# Fitting a nanobody to a small Bacillaceae protein

The target is the UPF0346 protein GCM10007140_07770 from Bacillaceae, or possibly one domain of it. The site combines a helical surface with a neighbouring loop, and the binder is a nanobody, a single antibody domain with three recognition loops, CDR1 to CDR3.

Target sequence: MSKSFYHFMMKHRVPGSKKLLEQLANNMYDDHDFPKQSYDYDEVSRYLEMNGSYLLSMSLFDEAWTLYESE

Starting nanobody: QVQLQESGGGLVQPGGSLRLSCAASGFISGTRYDYWVRQAPEKGLEWVSTIRVDDGTTYYKESVKGRFTVSRDNAKNTLYLQMNSLKPEDAAQYYCATLIIYDDGTYDNYRGQGTQVTVSS

Backbone model:
Amino acid sequence: MSKSFYHFMMKHRVPGSKKLLEQLANNMYDDHDFPKQSYDYDEVSRYLEMNGSYLLSMSLFDEAWTLYESE
Amino acid sequence: QVQLQESGGGLVQPGGSLRLSCAASGFISGTRYDYWVRQAPEKGLEWVSTIRVDDGTTYYKESVKGRFTVSRDNAKNTLYLQMNSLKPEDAAQYYCATLIIYDDGTYDNYRGQGTQVTVSS
Repeated sequence: MSKSFYHFMMKHRVPGSKKLLEQLANNMYDDHDFPKQSYDYDEVSRYLEMNGSYLLSMSLFDEAWTLYESE
Repeated sequence: QVQLQESGGGLVQPGGSLRLSCAASGFISGTRYDYWVRQAPEKGLEWVSTIRVDDGTTYYKESVKGRFTVSRDNAKNTLYLQMNSLKPEDAAQYYCATLIIYDDGTYDNYRGQGTQVTVSS
């Protein structure tokens, strides 16, 4: 993986999209405290569990992480 | 570099109309989304509308659908927001913004200085 999870997701931003992955990317961009340099699933997962009120489900996060790993 | 300049804000009565303009300078290849956000006093930024530049696809916040129309004049590199049937809750500082996603997957986000829309009787 050549980029952190945050920077991978930033290319998926589409302001106003109704697609769940793109909405997650948009919400992550607005989350100023996101761990932007992390490559670690457990670190990001814990952060979102504690601070990610915008995340609809952990299943959505796992889907996004699977795409990140296939990069 | 991209520079954005908003204009067209002002004072209108409820039910009135305004057309906001956003002139962009600079040109960059890549996937480009132009959009409007707004901010009322002591509130966060609220997304309003987006247009994808390459195919003209538009997106609207539900509360503005049918009243606002986003458009672009590609020859003038200018983004517009036609606002009809204005309500007091639409009063805000309106900012135009651009998201550019480059071929290598990096991105830039630009935002103008804003233009004020005031709605009062």

Numbering runs sequentially along each chain and follows no antibody scheme. All structures and binding outcomes here come from computed models of the complex, with nothing measured.

At the start, the nanobody's Y33, Y35, W47, T50 and Y59 gather around the target loop from V14 to S17. In CDR3, L99, I101, Y107 and N109 reach target M10, K11, R13, P15 and Y29. Each trial makes replacements in the best nanobody so far, the incumbent, and they carry forward only if the variant ranks higher.

## CDR3 and the CDR1 tyrosines

Trial 1. What does G105Y do to a CDR3 glycine that only grazes target K3 and K11?

Result: Predicted binding is weaker. The variant has no reliable docking arrangement, so contacts cannot explain why.

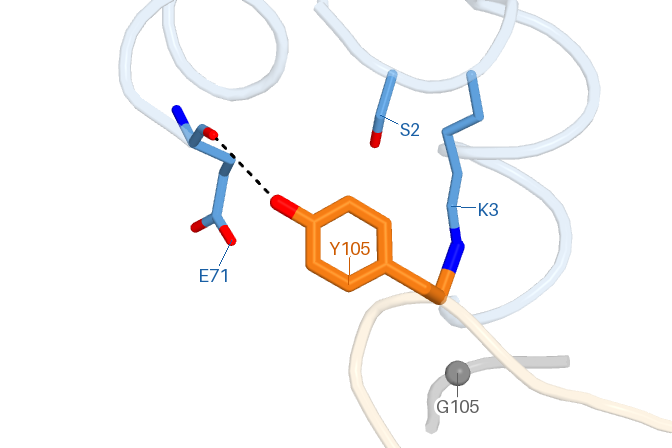
G105Y near target S2, K3 and E71, with the old side chain gray, the new one orange and target residues blue. Here and below, any dashes link polar atoms that lie close in one sampled model; the description keeps to bonds found in a majority of the models.

Trial 2. Both CDR1 tyrosines rest on target P15, and Y33 also meets target V14. What happens when they change along with that glycine, in Y33K+Y35P+G105R?

Result: The variant ranks lower, with no convincing placement. Losing two rings around the target's proline may contribute.

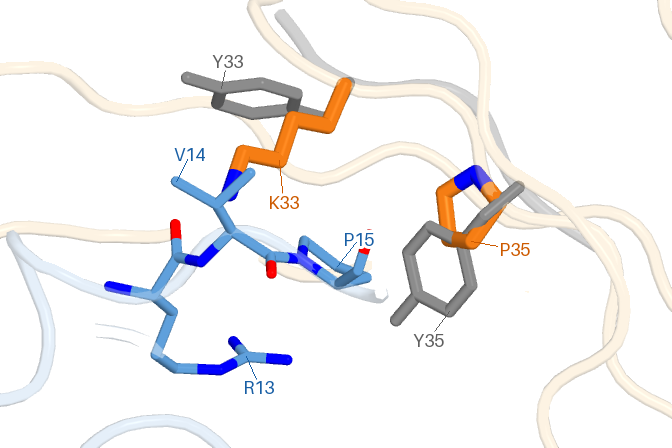
Y33K and Y35P, overlaid on the earlier pose, with target R13, V14 and P15.

Trial 3. In CDR3, L99 lies against target R13 and P15. How does L99W fare?

Result: Predicted binding is far stronger, and L99W enters the incumbent. Tryptophan keeps both contacts, reaches target M10 and Y29, and hydrogen bonds to the backbone of target R13. Its broad ring, with an NH donor that leucine's side chain lacks, probably ties the loop and helical surface together. Elsewhere, nanobody Y35 and Y107 gain hydrogen bonds to target R13 and H7 respectively, while nanobody N109 loses its bond to that arginine.

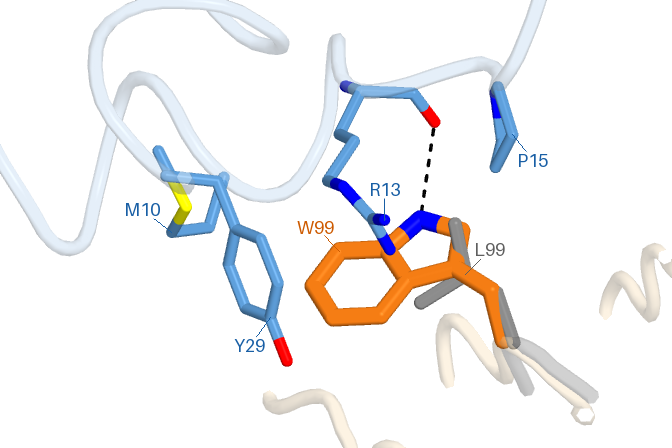
L99W among target M10, R13, P15 and Y29.

Trial 4. What about Y33I+W99M+G105V, which changes that tryptophan, the tyrosine on target V14 and P15, and a glycine whose backbone now bonds to target K3?

Result: The combination is predicted to be very damaging, and its pose is uncertain. Flexible methionine probably cannot stand in for the flat ring, though the other replacements may share the blame.

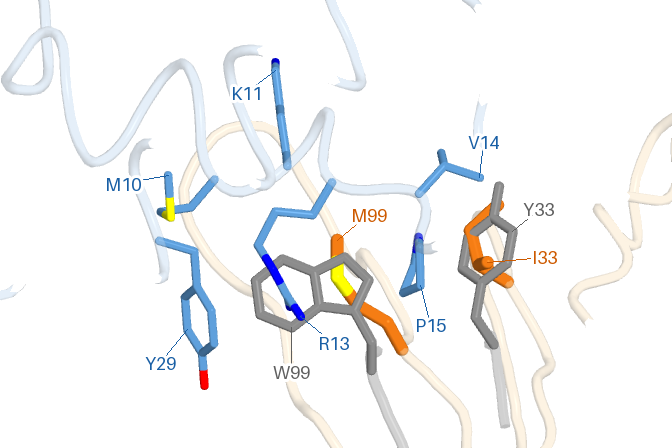
W99M and Y33I with target M10, K11, R13, V14, P15 and Y29.

Trial 5. With W99 present, what does G105Y make of the glycine bonded to target K3?

Result: It ranks about the same, so the incumbent stays. Packing on target K3 takes the place of the hydrogen bond. Nanobody D104 gains a salt bridge to target K11 but approaches the like charge of target E71, so gains and costs may cancel.

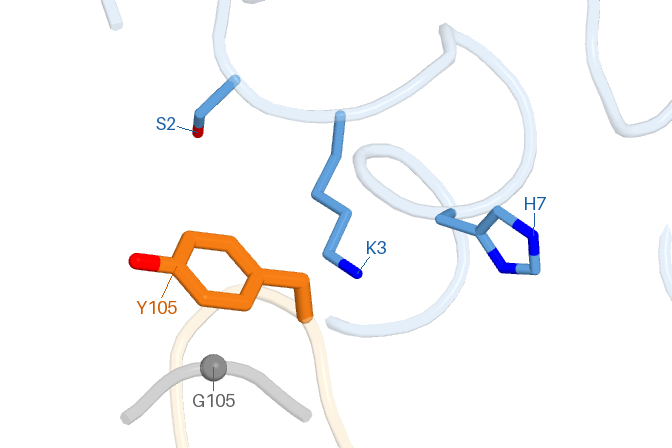
G105Y beside target S2, K3 and H7.

Trial 6. Nanobody N109 sits against target Y29. What follows from N109D?

Result: The variant is predicted to bind more tightly and becomes the incumbent. Aspartate keeps the packing, adds a hydrogen bond to target Y29 and forms a salt bridge with target R13. A negative charge with almost unchanged shape seems to suit this spot.

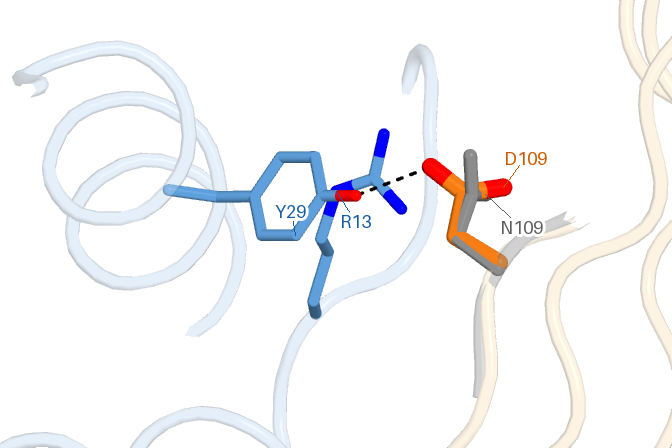
N109D with target R13 and Y29.

## Around the target loop

Trial 7. In CDR2, Y59 covers target V14, G16 and S17. In CDR3, Y102 has no steady partner and G105 bonds to target K3. How does Y59L+Y102F+G105Y compare?

Result: It ranks lower. F102 remains unengaged, while Y105 meets target K3 and H7 and bonds to the backbone of target S2. L59 only skims the loop, and that lost coverage may outweigh the gains.

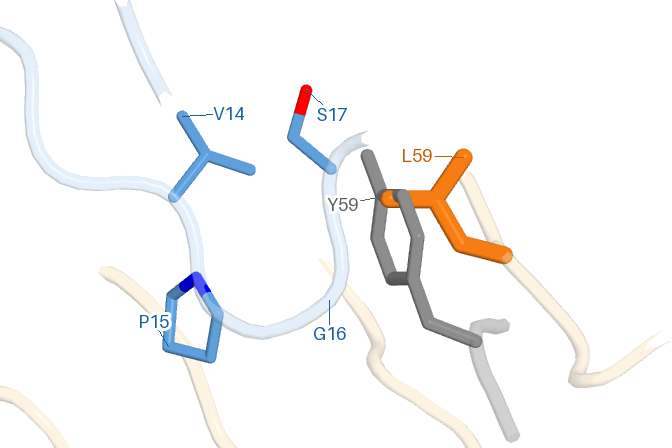
Y59L beside target V14, P15, G16 and S17.

Trial 8. Nanobody Y35 touches target P15 and hydrogen bonds to target R13. What if Y35F removes its hydroxyl?

Result: This is expected to hurt. The ring stays on the proline, but the bond goes, and nanobody Y59 leaves target G16 and S17. New CDR3 contacts apparently do not compensate.

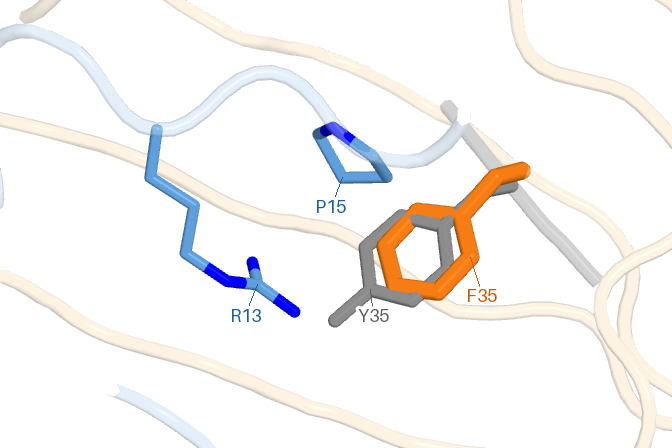
Y35F with target R13 and P15.

Trial 9. How does Y35P do at the same position, beside target R13 and P15?

Result: Predicted binding is much weaker, with no dependable pose. Proline removes both the aromatic ring and a backbone NH, and may distort the supporting strand.

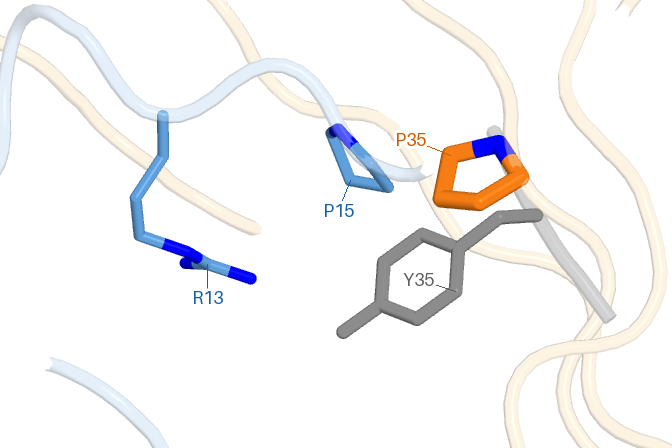
Y35P with target R13 and P15.

Trial 10. Nanobody Y33 touches target V14, Y59 covers the target loop, and D109 holds target R13 and Y29. What comes of Y33F+Y59P+D109E?

Result: The variant ranks far lower. F33 contacts target V14 and P15, but P59 hardly reaches the loop. The longer E109 keeps its hydrogen bond to target Y29 while losing the salt bridge and packing. Either of these two positions could account for the drop.

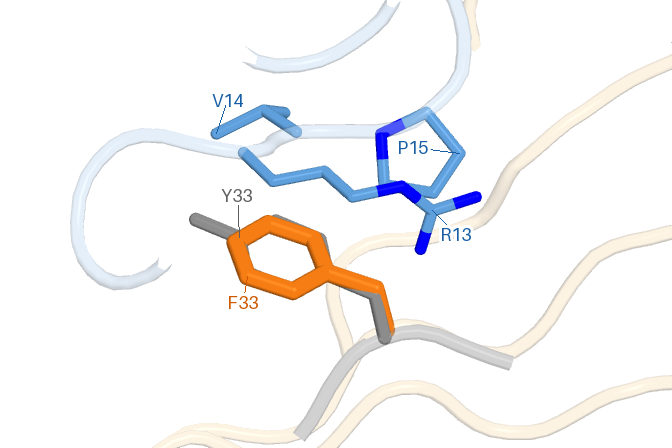
Y33F near target R13, V14 and P15.

Trial 11. What does Y35W, a larger ring, do at the contact with target R13 and P15?

Result: It is predicted to be very damaging. No trustworthy pose emerges, so crowding is only a plausible explanation.

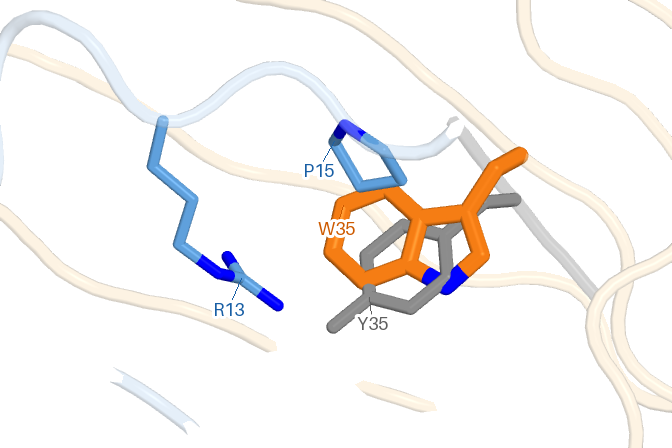
Y35W with target R13 and P15.

## Between the helical surface and the loop

Trial 12. In CDR3, I101 leans on target K11, the D104 backbone bonds to target K3, and D109 engages target R13 and Y29. What is the effect of I101L+D104S+D109G?

Result: The variant is predicted to bind more weakly. L101 preserves its contact, but S104 has no steady partner and G109 only brushes target Y29. Removing two acids near a positively charged surface is a likely cost.

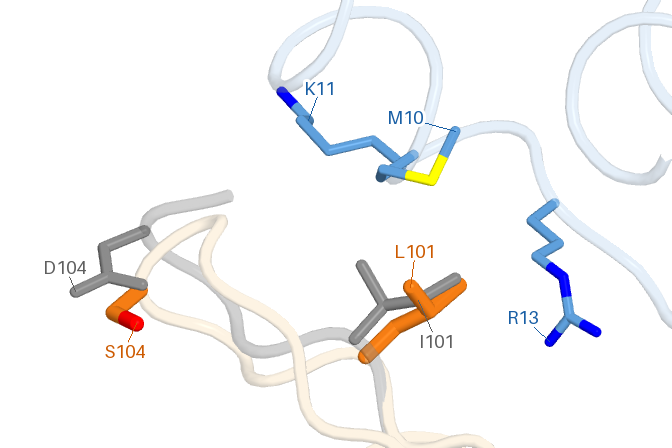
I101L and D104S near target M10, K11 and R13.

Trial 13. How does Y35R+I101L+D109S fare, changing residues that together touch target K11, R13, P15 and Y29?

Result: It ranks far lower and cannot be placed reliably. Adding a positive charge while removing a negative one near target R13 may create repulsion.

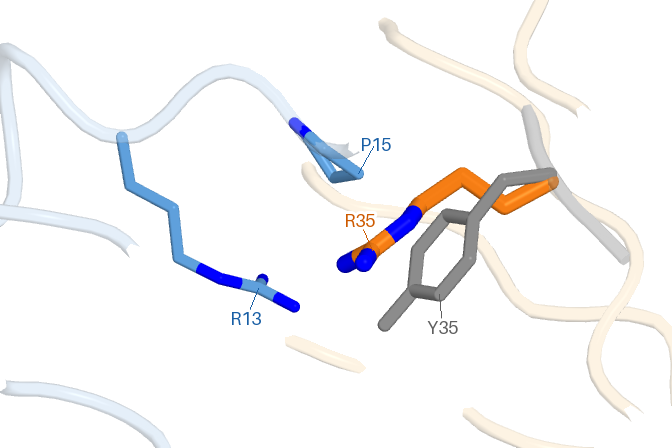
Y35R, overlaid on the earlier pose, with target R13 and P15.

Trial 14. Nanobody Y107 lies on target H7 and M10 and hydrogen bonds to the former. What does Y107H change?

Result: Predicted binding is far weaker. Histidine retains only target M10, and nanobody Y35 and Y59 each lose a loop contact. The smaller, more polar ring may fit this surface poorly.

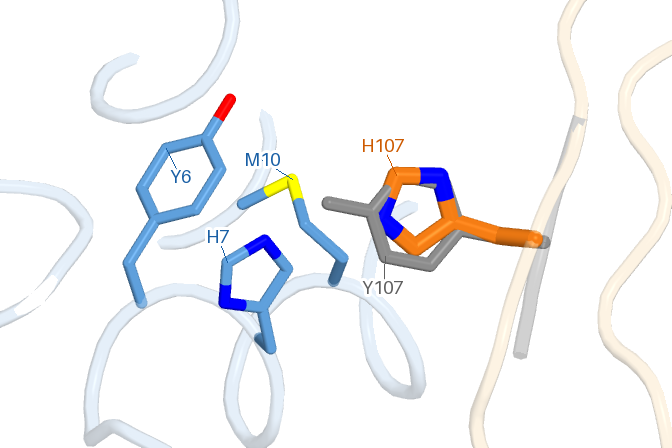
Y107H beside target Y6, H7 and M10.

Trial 15. What happens with Y33M+W99M+I101M, which replaces the ring on target V14, the tryptophan spanning helix and loop, and the isoleucine on target K11?

Result: The set is expected to hurt badly, and the docking is unresolved. Three flexible chains probably reproduce the original shapes poorly, though their effects cannot be separated.

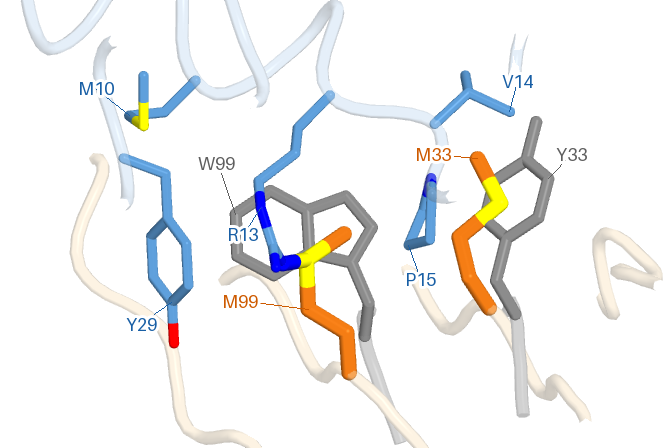
W99M and Y33M with target M10, R13, V14, P15 and Y29.

Trial 16. What if Y35I puts a branched side chain where tyrosine meets target R13 and P15?

Result: It is predicted to be tolerated, ranking about level, and the incumbent stays. I35 touches only the proline, and nanobody W99 loses two interactions. New contacts, including a salt bridge from nanobody E62 to target K18, may compensate. The tyrosine's hydrogen bond thus looks dispensable, and its loss alone is unlikely to explain Y35F.

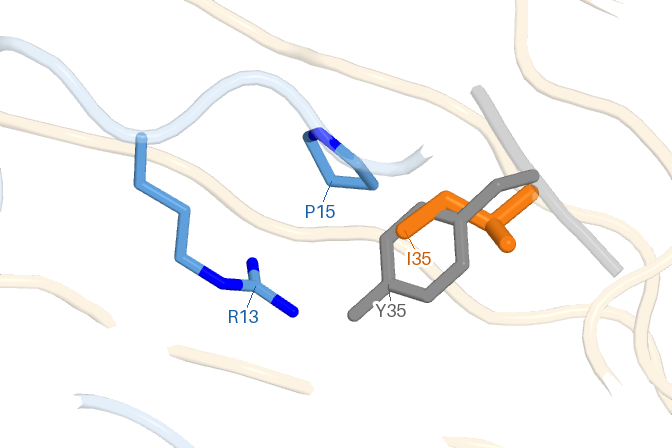
Y35I with target R13 and P15.

Trial 17. What does Y107G do by deleting the side chain on target H7 and M10?

Result: The variant ranks lower. Glycine makes no lasting contact, and nanobody Y35 and Y59 lose loop interactions. Tyrosine's coverage appears useful, but the contacts do not explain why histidine costs more than glycine.

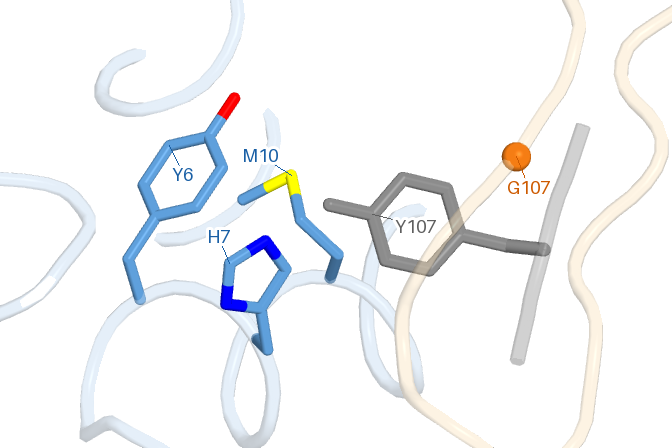
Y107G beside target Y6, H7 and M10.

Trial 18. Nanobody I101 touches target K11, D103 has no steady partner, and G105 bonds to target K3. How does I101T+D103P+G105Y compare?

Result: Predicted binding is stronger, and all three replacements join the incumbent. Y105 nestles against target K3, H7, F8 and K11 and hydrogen bonds to target E71. T101 stays on target K11, which P103 grazes and the nanobody's Y102 backbone now bonds to. Nanobody Y107 gains target Y6 and Y29, while Y35 and D109 lose their links to target R13. Proline may shape CDR3 so that the new tyrosine seats well, but no variant isolates that effect.

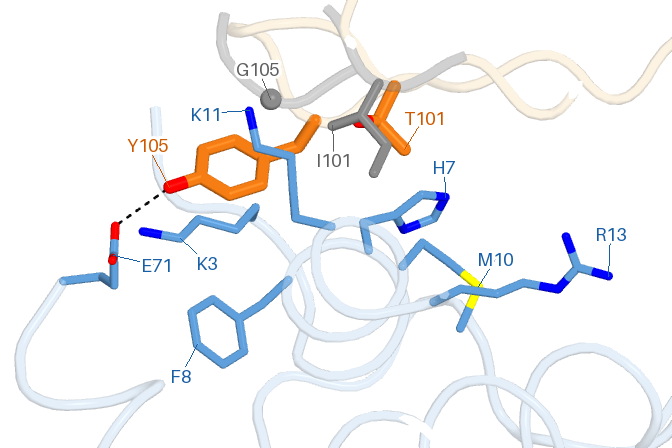
G105Y and I101T with target K3, H7, F8, K11 and E71.

Trial 19. Nanobody W99 spans helix and loop, Y105 covers the patch around target H7 and F8, and D109 bonds to target Y29. What happens when W99L+Y105G+D109N restores their starting identities?

Result: The variant ranks far lower, with no credible pose. This fits the three mattering as a group, without revealing each one's share.

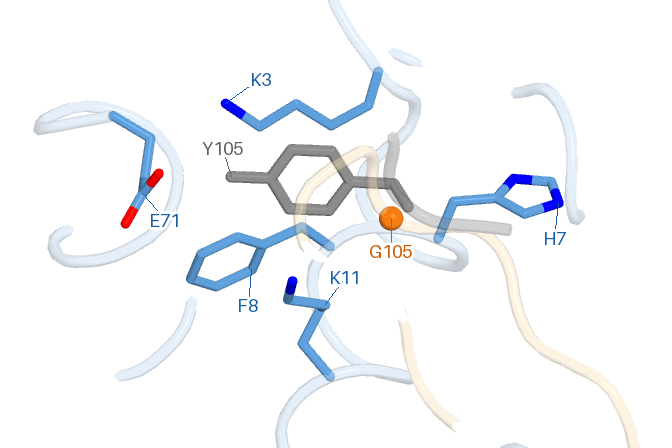
Y105G, overlaid on the earlier pose, with target K3, H7, F8, K11 and E71.

## The whole interface

The best design is the incumbent from trial 18, carrying L99W+I101T+D103P+G105Y+N109D. It ranks far higher than the start, and its interface is predicted with confidence.

Final nanobody: QVQLQESGGGLVQPGGSLRLSCAASGFISGTRYDYWVRQAPEKGLEWVSTIRVDDGTTYYKESVKGRFTVSRDNAKNTLYLQMNSLKPEDAAQYYCATWITYPDYTYDDYRGQGTQVTVSS

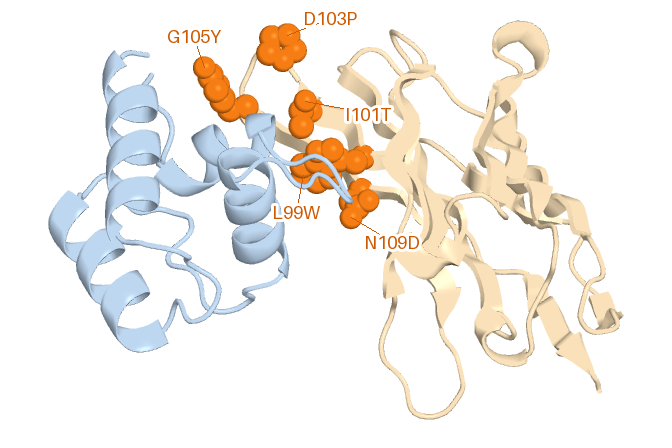
The final complex, with the target pale blue, the nanobody pale orange and side chains that differ from the start as orange spheres.

The predictions favor a CDR3 built around tryptophan at 99, bridging target M10, R13, P15 and Y29. They also favor aspartate at 109, bonded to target Y29, and tyrosine at 107 on the helical surface. Tyrosine at 105 depends on context: as a single replacement it ranks lower or level, and it is part of a gain only alongside T101 and P103.

Around the target loop, the favored design keeps its tyrosines at 33, 35 and 59, with the untested W47 and T50 in support. Position 35 is predicted to tolerate isoleucine, but not phenylalanine, tryptophan or proline. The models also argue against histidine or glycine at 107. Less certainly, since these changes come only in combinations, they disfavor shrinking 59 or 99, removing the ring at 33, and giving up the short acid at 109.